Mutating a nanobody against the thioester hydrolase YkhA

An arginine projecting from a target helix is the most distinctive residue of this site on YkhA, a putative acyl-CoA thioester hydrolase from Bacillales. The starting binder, a 117-residue nanobody, surrounds it and also reaches across the neighbouring strands. All structures and binding effects described here are computed predictions rather than measurements.

Target sequence: MLAYIDEIAAITAMKHAKGLVVTASIDSVDFLSAAHVGDILEIESIVSSTGRSSMEVYVRVVSRNIETGEEKLTTESFVTMVAVNEEGKPVPVPAIYPETDEEKRLFETGPARREHRKQKRALPH

Starting nanobody: QVQLVESGGGLVQSGDSLRLSCTASGRSISTLSMGWYRQAPGKRRELVADIMALGMANYADSVKGRFTISRDNTKDTVYLQMNSLKPEDTAVYYCNALSWREDTSYWGKGTQVTVSS

Co-folded model of the target and the binder:
């Protein structure tokens, strides 16, 4: 699951940056009892906030029962991607323009999540 | 479709604590992102804290370490524990619910919190 989340976030980030990206961090929460054999897993992603060269990608995994159409949210994740040039150096990314209520909430809360991630990296485990 | 009712506001002194509650009716909050906003007179409404459906919480810098958001899906209730209150926390506090599936927000009518020095 985590490898799929990283892969989808990378594709989404590459489309936004129109270039190479690297994964800086993954923060996720799973709801372990949601998926059964025969369910369809749908992975949805959007760029939720940006820094200068960084992109935060919100990824959610939804299970859907084919027969009933019932959907359950199984995973929410934030993946931090950094746009880089061919030498691996950070490059700027385009701004985002949130339109839906969800996009606006994700954008509004992005700075707090980014600052929290910086504090976690500064502290030893 | 979702009705949100806030409670727990009031007048307190600097350094005191309050716990706000927001109870939803009309549907379960288990798939909703929940949040608390506040608006002081003459200021823009601002996000105080939110908690996503699966439990990720975020806080405004001005309240980190003092406020805690939590949810109890069995009671369809979200809480805001507000500790070490300051006069600048004085505002009407609004509960918000966001449905990503319907791309719709729901708002409560608000509860007043007043912190005197």
């Amino acid at each position: 699951m985590l490898a799929y989340i990283d892969e989808i976030a990378a594709i989404t980030a590459m489309k936004h940056a129109k270039g190479l990206v690297v994964t800086a961090s993954i923060d996720s929460v799973d709801f372990l009892s949601a998926a059964h054999v025969g369910d369809i897993l749908e992975i949805e992603s959007i760029v939720s906030s940006t820094g200068r060269s960084s992109m935060e990608v919100y990824v959610r995994v939804v299970s859907r029962n084919i027969e009933t159409g019932e959907e359950k949210l199984t995973t929410e994740s934030f993946v931090t991607m950094v746009a880089v040039n061919e030498e691996g150096k950070p490059v700027p990314v385009p701004a985002i323009y949130p339109e839906t209520d969800e996009e606006k909430r994700l954008f509004e809360t992005g700075p707090a999540r980014r600052e929290h991630r910086k504090q976690k990296r500064a502290l030893p485990h | 479709q979702v009705q949100l009712v806030e409670s727990g506001g009031g007048l307190v002194q600097s350094g005191d604590s309050l716990r706000l509650s927001c109870t939803a009716s009309g549907r379960s909050i288990s798939t909703l992102s929940m949040g608390w906003y506040r608006q002081a007179p003459g200021k823009r409404r601002e996000l105080v804290a939110d908690i996503m459906a699966l439990g990720m919480a975020n806080y405004a810098d001005s309240v980190k370490g003092r406020f805690t958001i939590s949810r109890d899906n069995t009671k369809d209730t979200v809480y805001l524990q507000m500790n070490s209150l300051k006069p600048e926390d004085t505002a009407v506090y609004y509960c918000n619910a966001l449905s990503w599936r319907e791309d719709t927000s729901y708002w409560g009518k608000g509860t007043q919190v007043t912190v005197s020095s």

Numbering is sequential along each chain, with no antibody scheme applied. The arginine, target R105, forms a salt bridge with binder D50 and hydrogen bonds with binder Y37 and N96. Each mutant is compared with the reference, the best design so far.

Binder L54, in CDR2, nestles against target V29, F31, L73, T75 and E76, with a backbone hydrogen bond to E76. Does L54M improve binding over the reference? No, predicted binding declines. Methionine keeps only the V29 contact, and the hydrogen bond disappears, suggesting that this patch needs leucine's shape as well as its hydrophobicity.

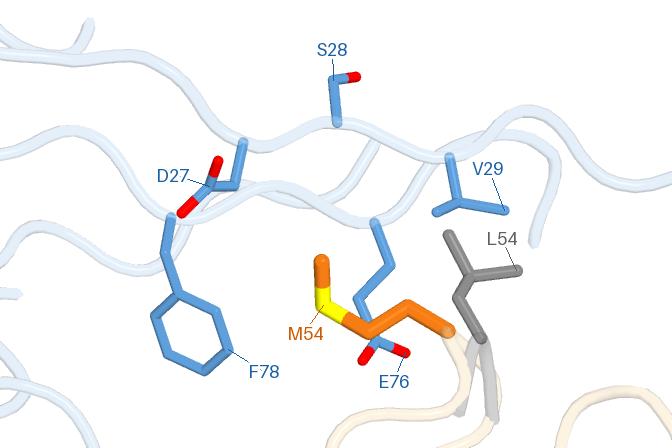
L54M near target V29, E76 and F78, with the old binder laid onto the new pose, the old side chain gray, the new one orange and target residues blue. Dashes in these pictures mark polar contacts in a single prediction; the text goes by what most predictions agree on, which may be fewer bonds.

Binder M56, also in CDR2, lies against target D27, V29 and F78. How would you expect M56E to affect complex formation? It is predicted to be strongly disfavoured. Glutamate merely grazes V29, probably because its charge suits neither the hydrophobic side chains nor the acidic D27.

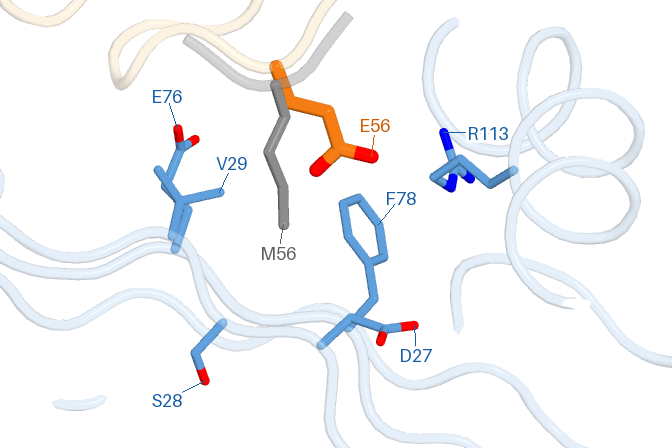
M56E beside target D27, V29 and F78.

Binder N58, in CDR2, rests on target T109. Would N58I compromise the binder's hold? Unlikely; the predicted hold stays about the same, and the reference is retained. Isoleucine touches target A112 and R113 instead, while contacts elsewhere are both gained and lost. These exchanges may cancel out.

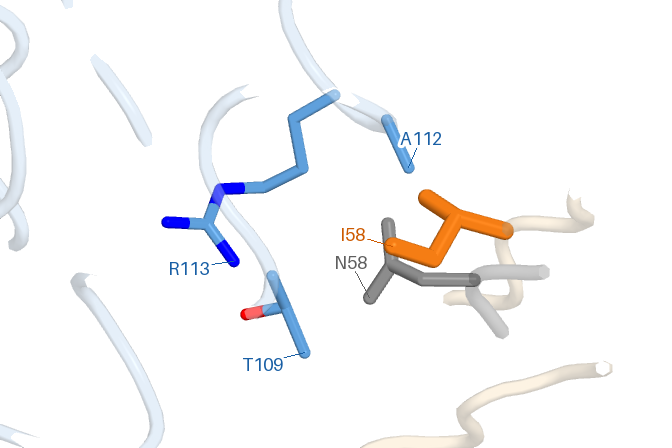
N58I with target T109, A112 and R113.

Back in the patch around target V29, F31 and L73, where binder L54 sits, does L54E bind better than the reference? No, predicted binding falls sharply. The mutant cannot be placed reliably on the target, so its contacts are unknown. The cost of burying a charge among hydrophobic residues is a plausible cause.

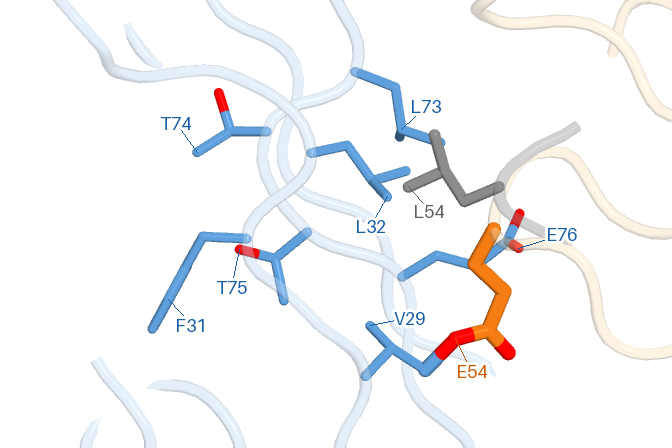
L54E near target V29, F31, L73 and E76.

Binder S33, in CDR1, just brushes target R105. What would S33T do to complex formation? It is predicted to be favoured, and this mutant becomes the reference. Threonine's contact with R105 is equally marginal, although binder W100 now reaches target E102. The contacts at the mutated position do not explain the gain.

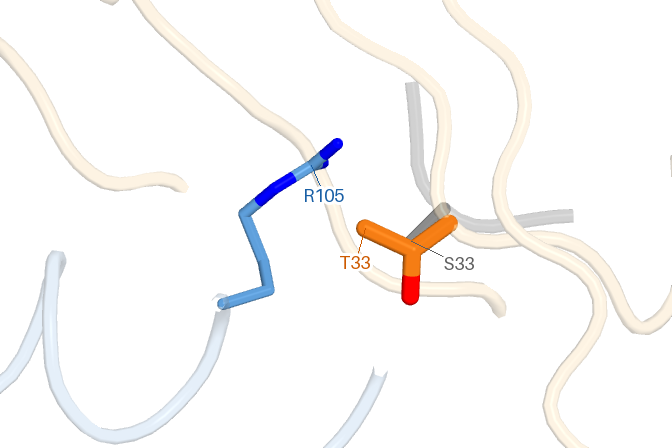
S33T next to target R105.

Binder S105, in CDR3, hydrogen-bonds to target D101 in the starting design but only skims target D101 and R105 in the current reference. Would S105N weaken the hold? Unlikely; the hold is predicted to tighten, and S105N joins S33T in the reference. Asparagine hydrogen-bonds to both target residues. Its amide can donate to a carboxylate and accept from an arginine, which probably suits this oppositely charged pair.

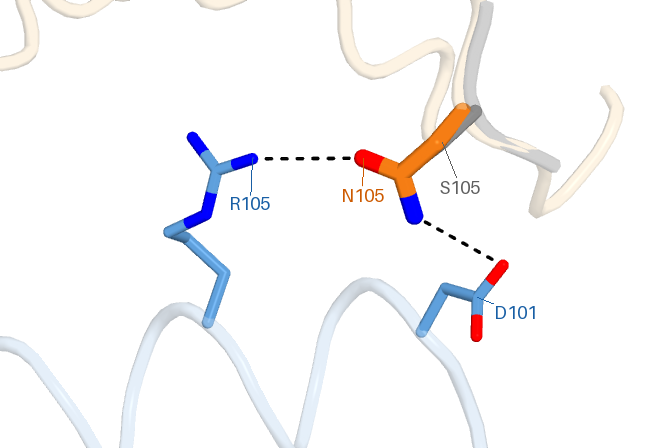
S105N with target D101 and R105.

Binder T33 makes only glancing contact with target R105. Does T33Q improve on the reference? No, computed binding declines. Glutamine settles against R105, but the salt bridge between that arginine and binder D50 is lost. The longer side chain may disturb an interaction worth more than the one it adds.

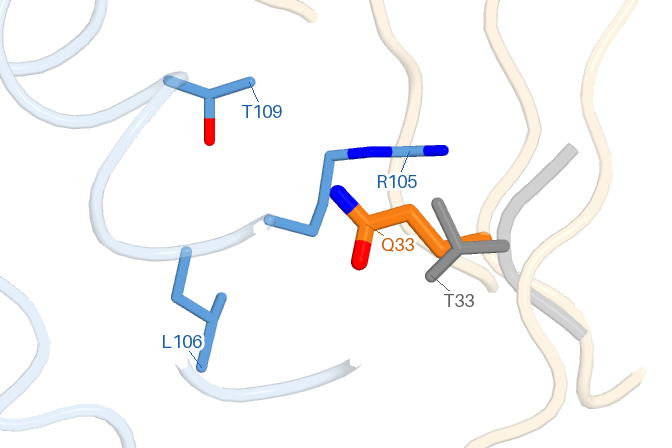
T33Q beside target R105, L106 and T109.

Binder D50, in CDR2, supplies that salt bridge to target R105. What effect on complex formation would you predict for D50E? It is predicted to be essentially unaffected, so D50 stays. Glutamate preserves the bridge and adds packing and a hydrogen bond with target T109, while binder L47 and N58 lose contact with target E108 and T109, respectively. Either acid appears to serve.

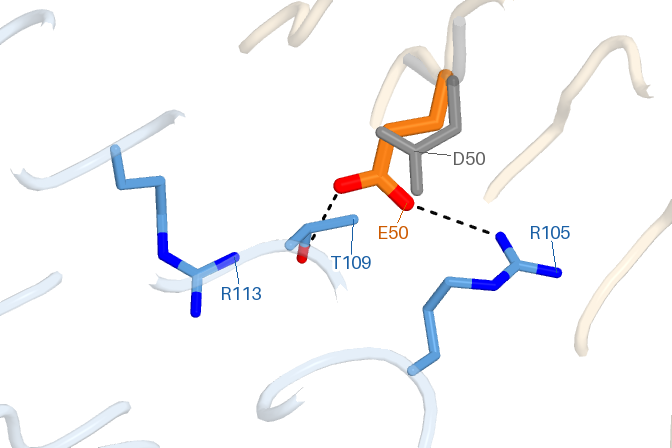
D50E with target R105, T109 and R113.

Binder N105 hydrogen-bonds to target D101 and R105. Is N105E likely to compromise the hold? Yes, the predicted loss is large. Glutamate forms a salt bridge with R105 but also presses against the negatively charged D101, and binder L47 loses contact with target E108. Repulsion from D101 probably outweighs the new attraction.

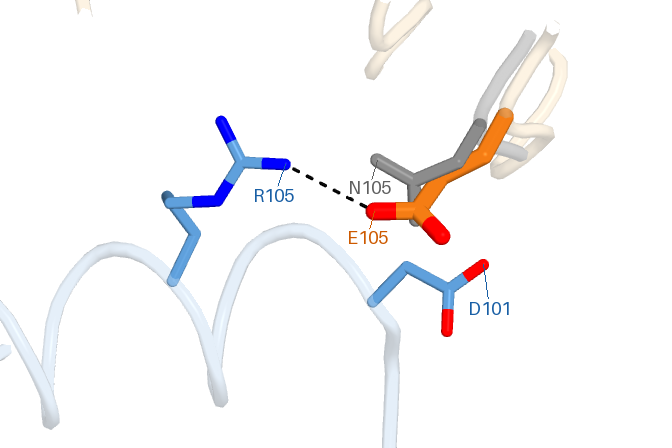
N105E near target D101 and R105.

In the current reference, binder L54 contacts target V29, L73, T75 and E76 and retains its backbone hydrogen bond. Does L54V improve binding? No, predicted binding is far poorer, and no dependable bound arrangement emerges. Valine is hydrophobic, but it is shorter and branches nearer the backbone, so it may be unable to fill leucine's space.

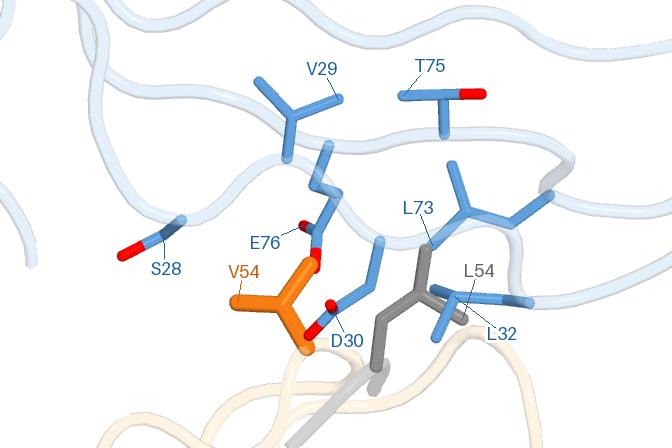
L54V beside target V29, L73, T75 and E76.

Binder D50 pairs its charge with target R105. How would D50Y affect complex formation? It is predicted to be heavily disfavoured. The modelled complex is too uncertain for contacts to be read, but tyrosine removes the charge that aspartate and glutamate share, and its ring may crowd the arginine.

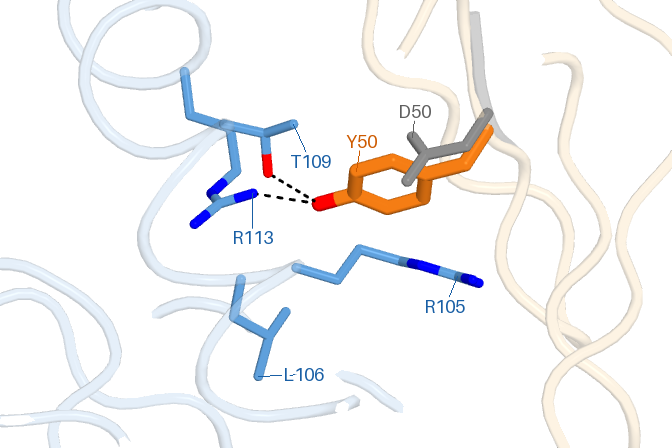
D50Y with target R105, L106, T109 and R113.

The amide of binder N105 links target D101 and R105. Would N105W loosen the binder's hold? Yes, the hold is predicted to weaken greatly. With no trustworthy placement of the mutant, the reason is tentative: tryptophan may be too bulky for this polar spot, and it lacks asparagine's side-chain oxygen for accepting a hydrogen bond.

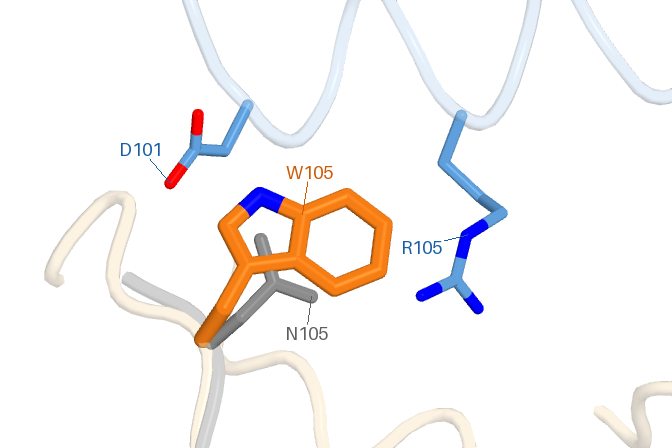
N105W near target D101 and R105, with the mutant laid onto the earlier design's pose.

At the same binder position, beside target D101 and R105, does N105K bind better than the reference? No, predicted binding drops steeply, and the binder's placement is again unresolved. Lysine could pair with D101 but would probably be repelled by R105, mirroring the difficulty with glutamate.

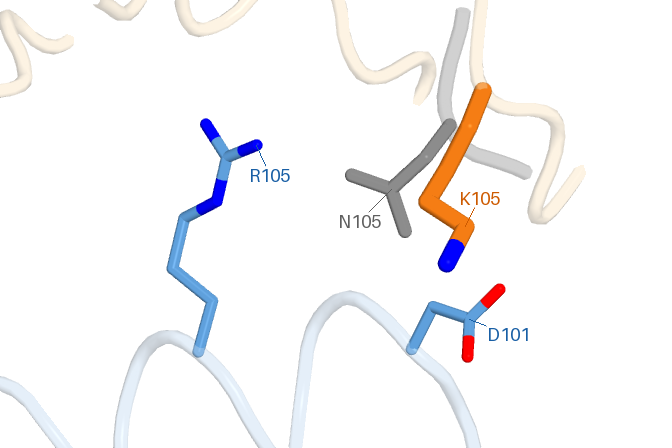
N105K alongside target D101 and R105.

Binder N58 still leans on target T109. What do you predict N58Y does to complex formation? It is predicted to be favoured, and the mutation enters the reference. Tyrosine spans target F78 on a strand and A112, R113 and H116 on the helix. Among other shifts, binder M34 gains a backbone hydrogen bond to target R105, while binder N105 loses its bond to that arginine. Isoleucine also reaches A112 and R113 and brings the M34 bond, without benefit, so the ring's reach to F78 and H116 is the likelier explanation.

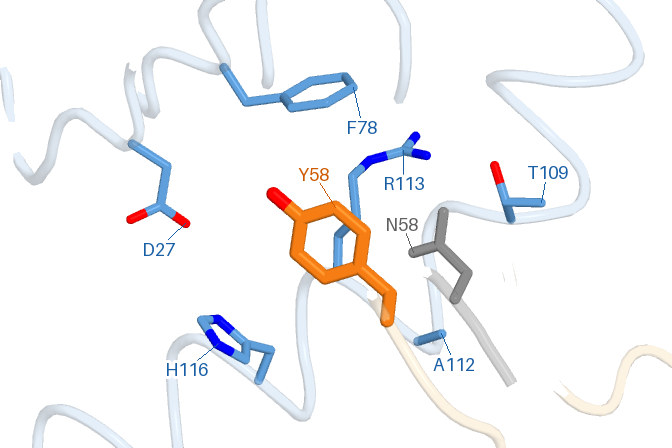
N58Y with target F78, T109, A112, R113 and H116.

Binder W100, in CDR3, covers target R60, V62 and E102. Would W100E compromise the hold? Yes, the predicted hold weakens. Glutamate forms a salt bridge with R60, but loses V62 and sits near the like charge of E102. The new bridge apparently cannot repay the repulsion and the loss of a broad aromatic surface.

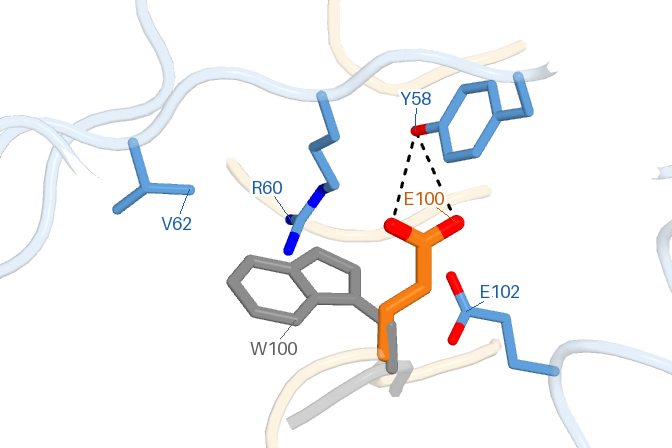
W100E beside target Y58, R60, V62 and E102.

The best design overall is S33T/N58Y/S105N. It is predicted to bind far better than the starting nanobody, and its interface is modelled with confidence.

Final nanobody: QVQLVESGGGLVQSGDSLRLSCTASGRSISTLTMGWYRQAPGKRRELVADIMALGMAYYADSVKGRFTISRDNTKDTVYLQMNSLKPEDTAVYYCNALSWREDTNYWGKGTQVTVSS

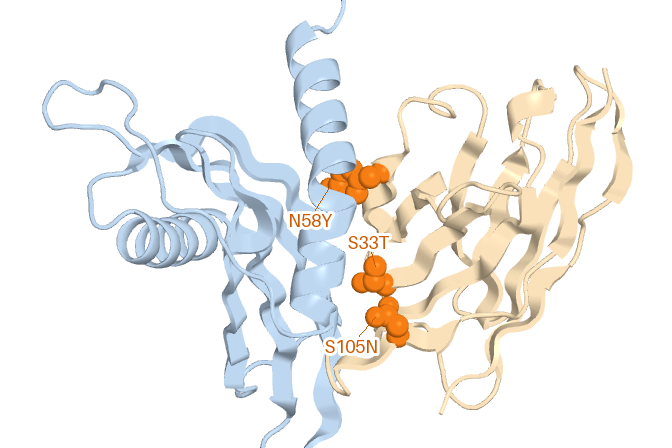
The whole final complex, with the target pale blue, the binder pale orange and the S33T/N58Y/S105N side chains as orange spheres.

Around target R105, the predictions favour an acid at binder position 50, either aspartate or glutamate. Binder Y37 and N96 also hydrogen-bond to this arginine, though neither is tested by mutation. Threonine is preferred to serine or glutamine at binder position 33. At binder position 105, a compact, neutral asparagine does best, even though its bond to the arginine does not persist in the final design.

Across the target's strands, the predictions favour hydrophobic and aromatic side chains on the binder: leucine at 54 against target V29 and L73, methionine at 56 against target V29 and F78, tyrosine at 58 reaching from target F78 to H116, and tryptophan at 100 over target R60 and V62. They argue against glutamate at binder positions 54, 56 and 100, methionine or valine at 54, tyrosine at 50, and a charged or very bulky residue at 105. A new salt bridge appears to be a poor bargain here when it also brings like charges together.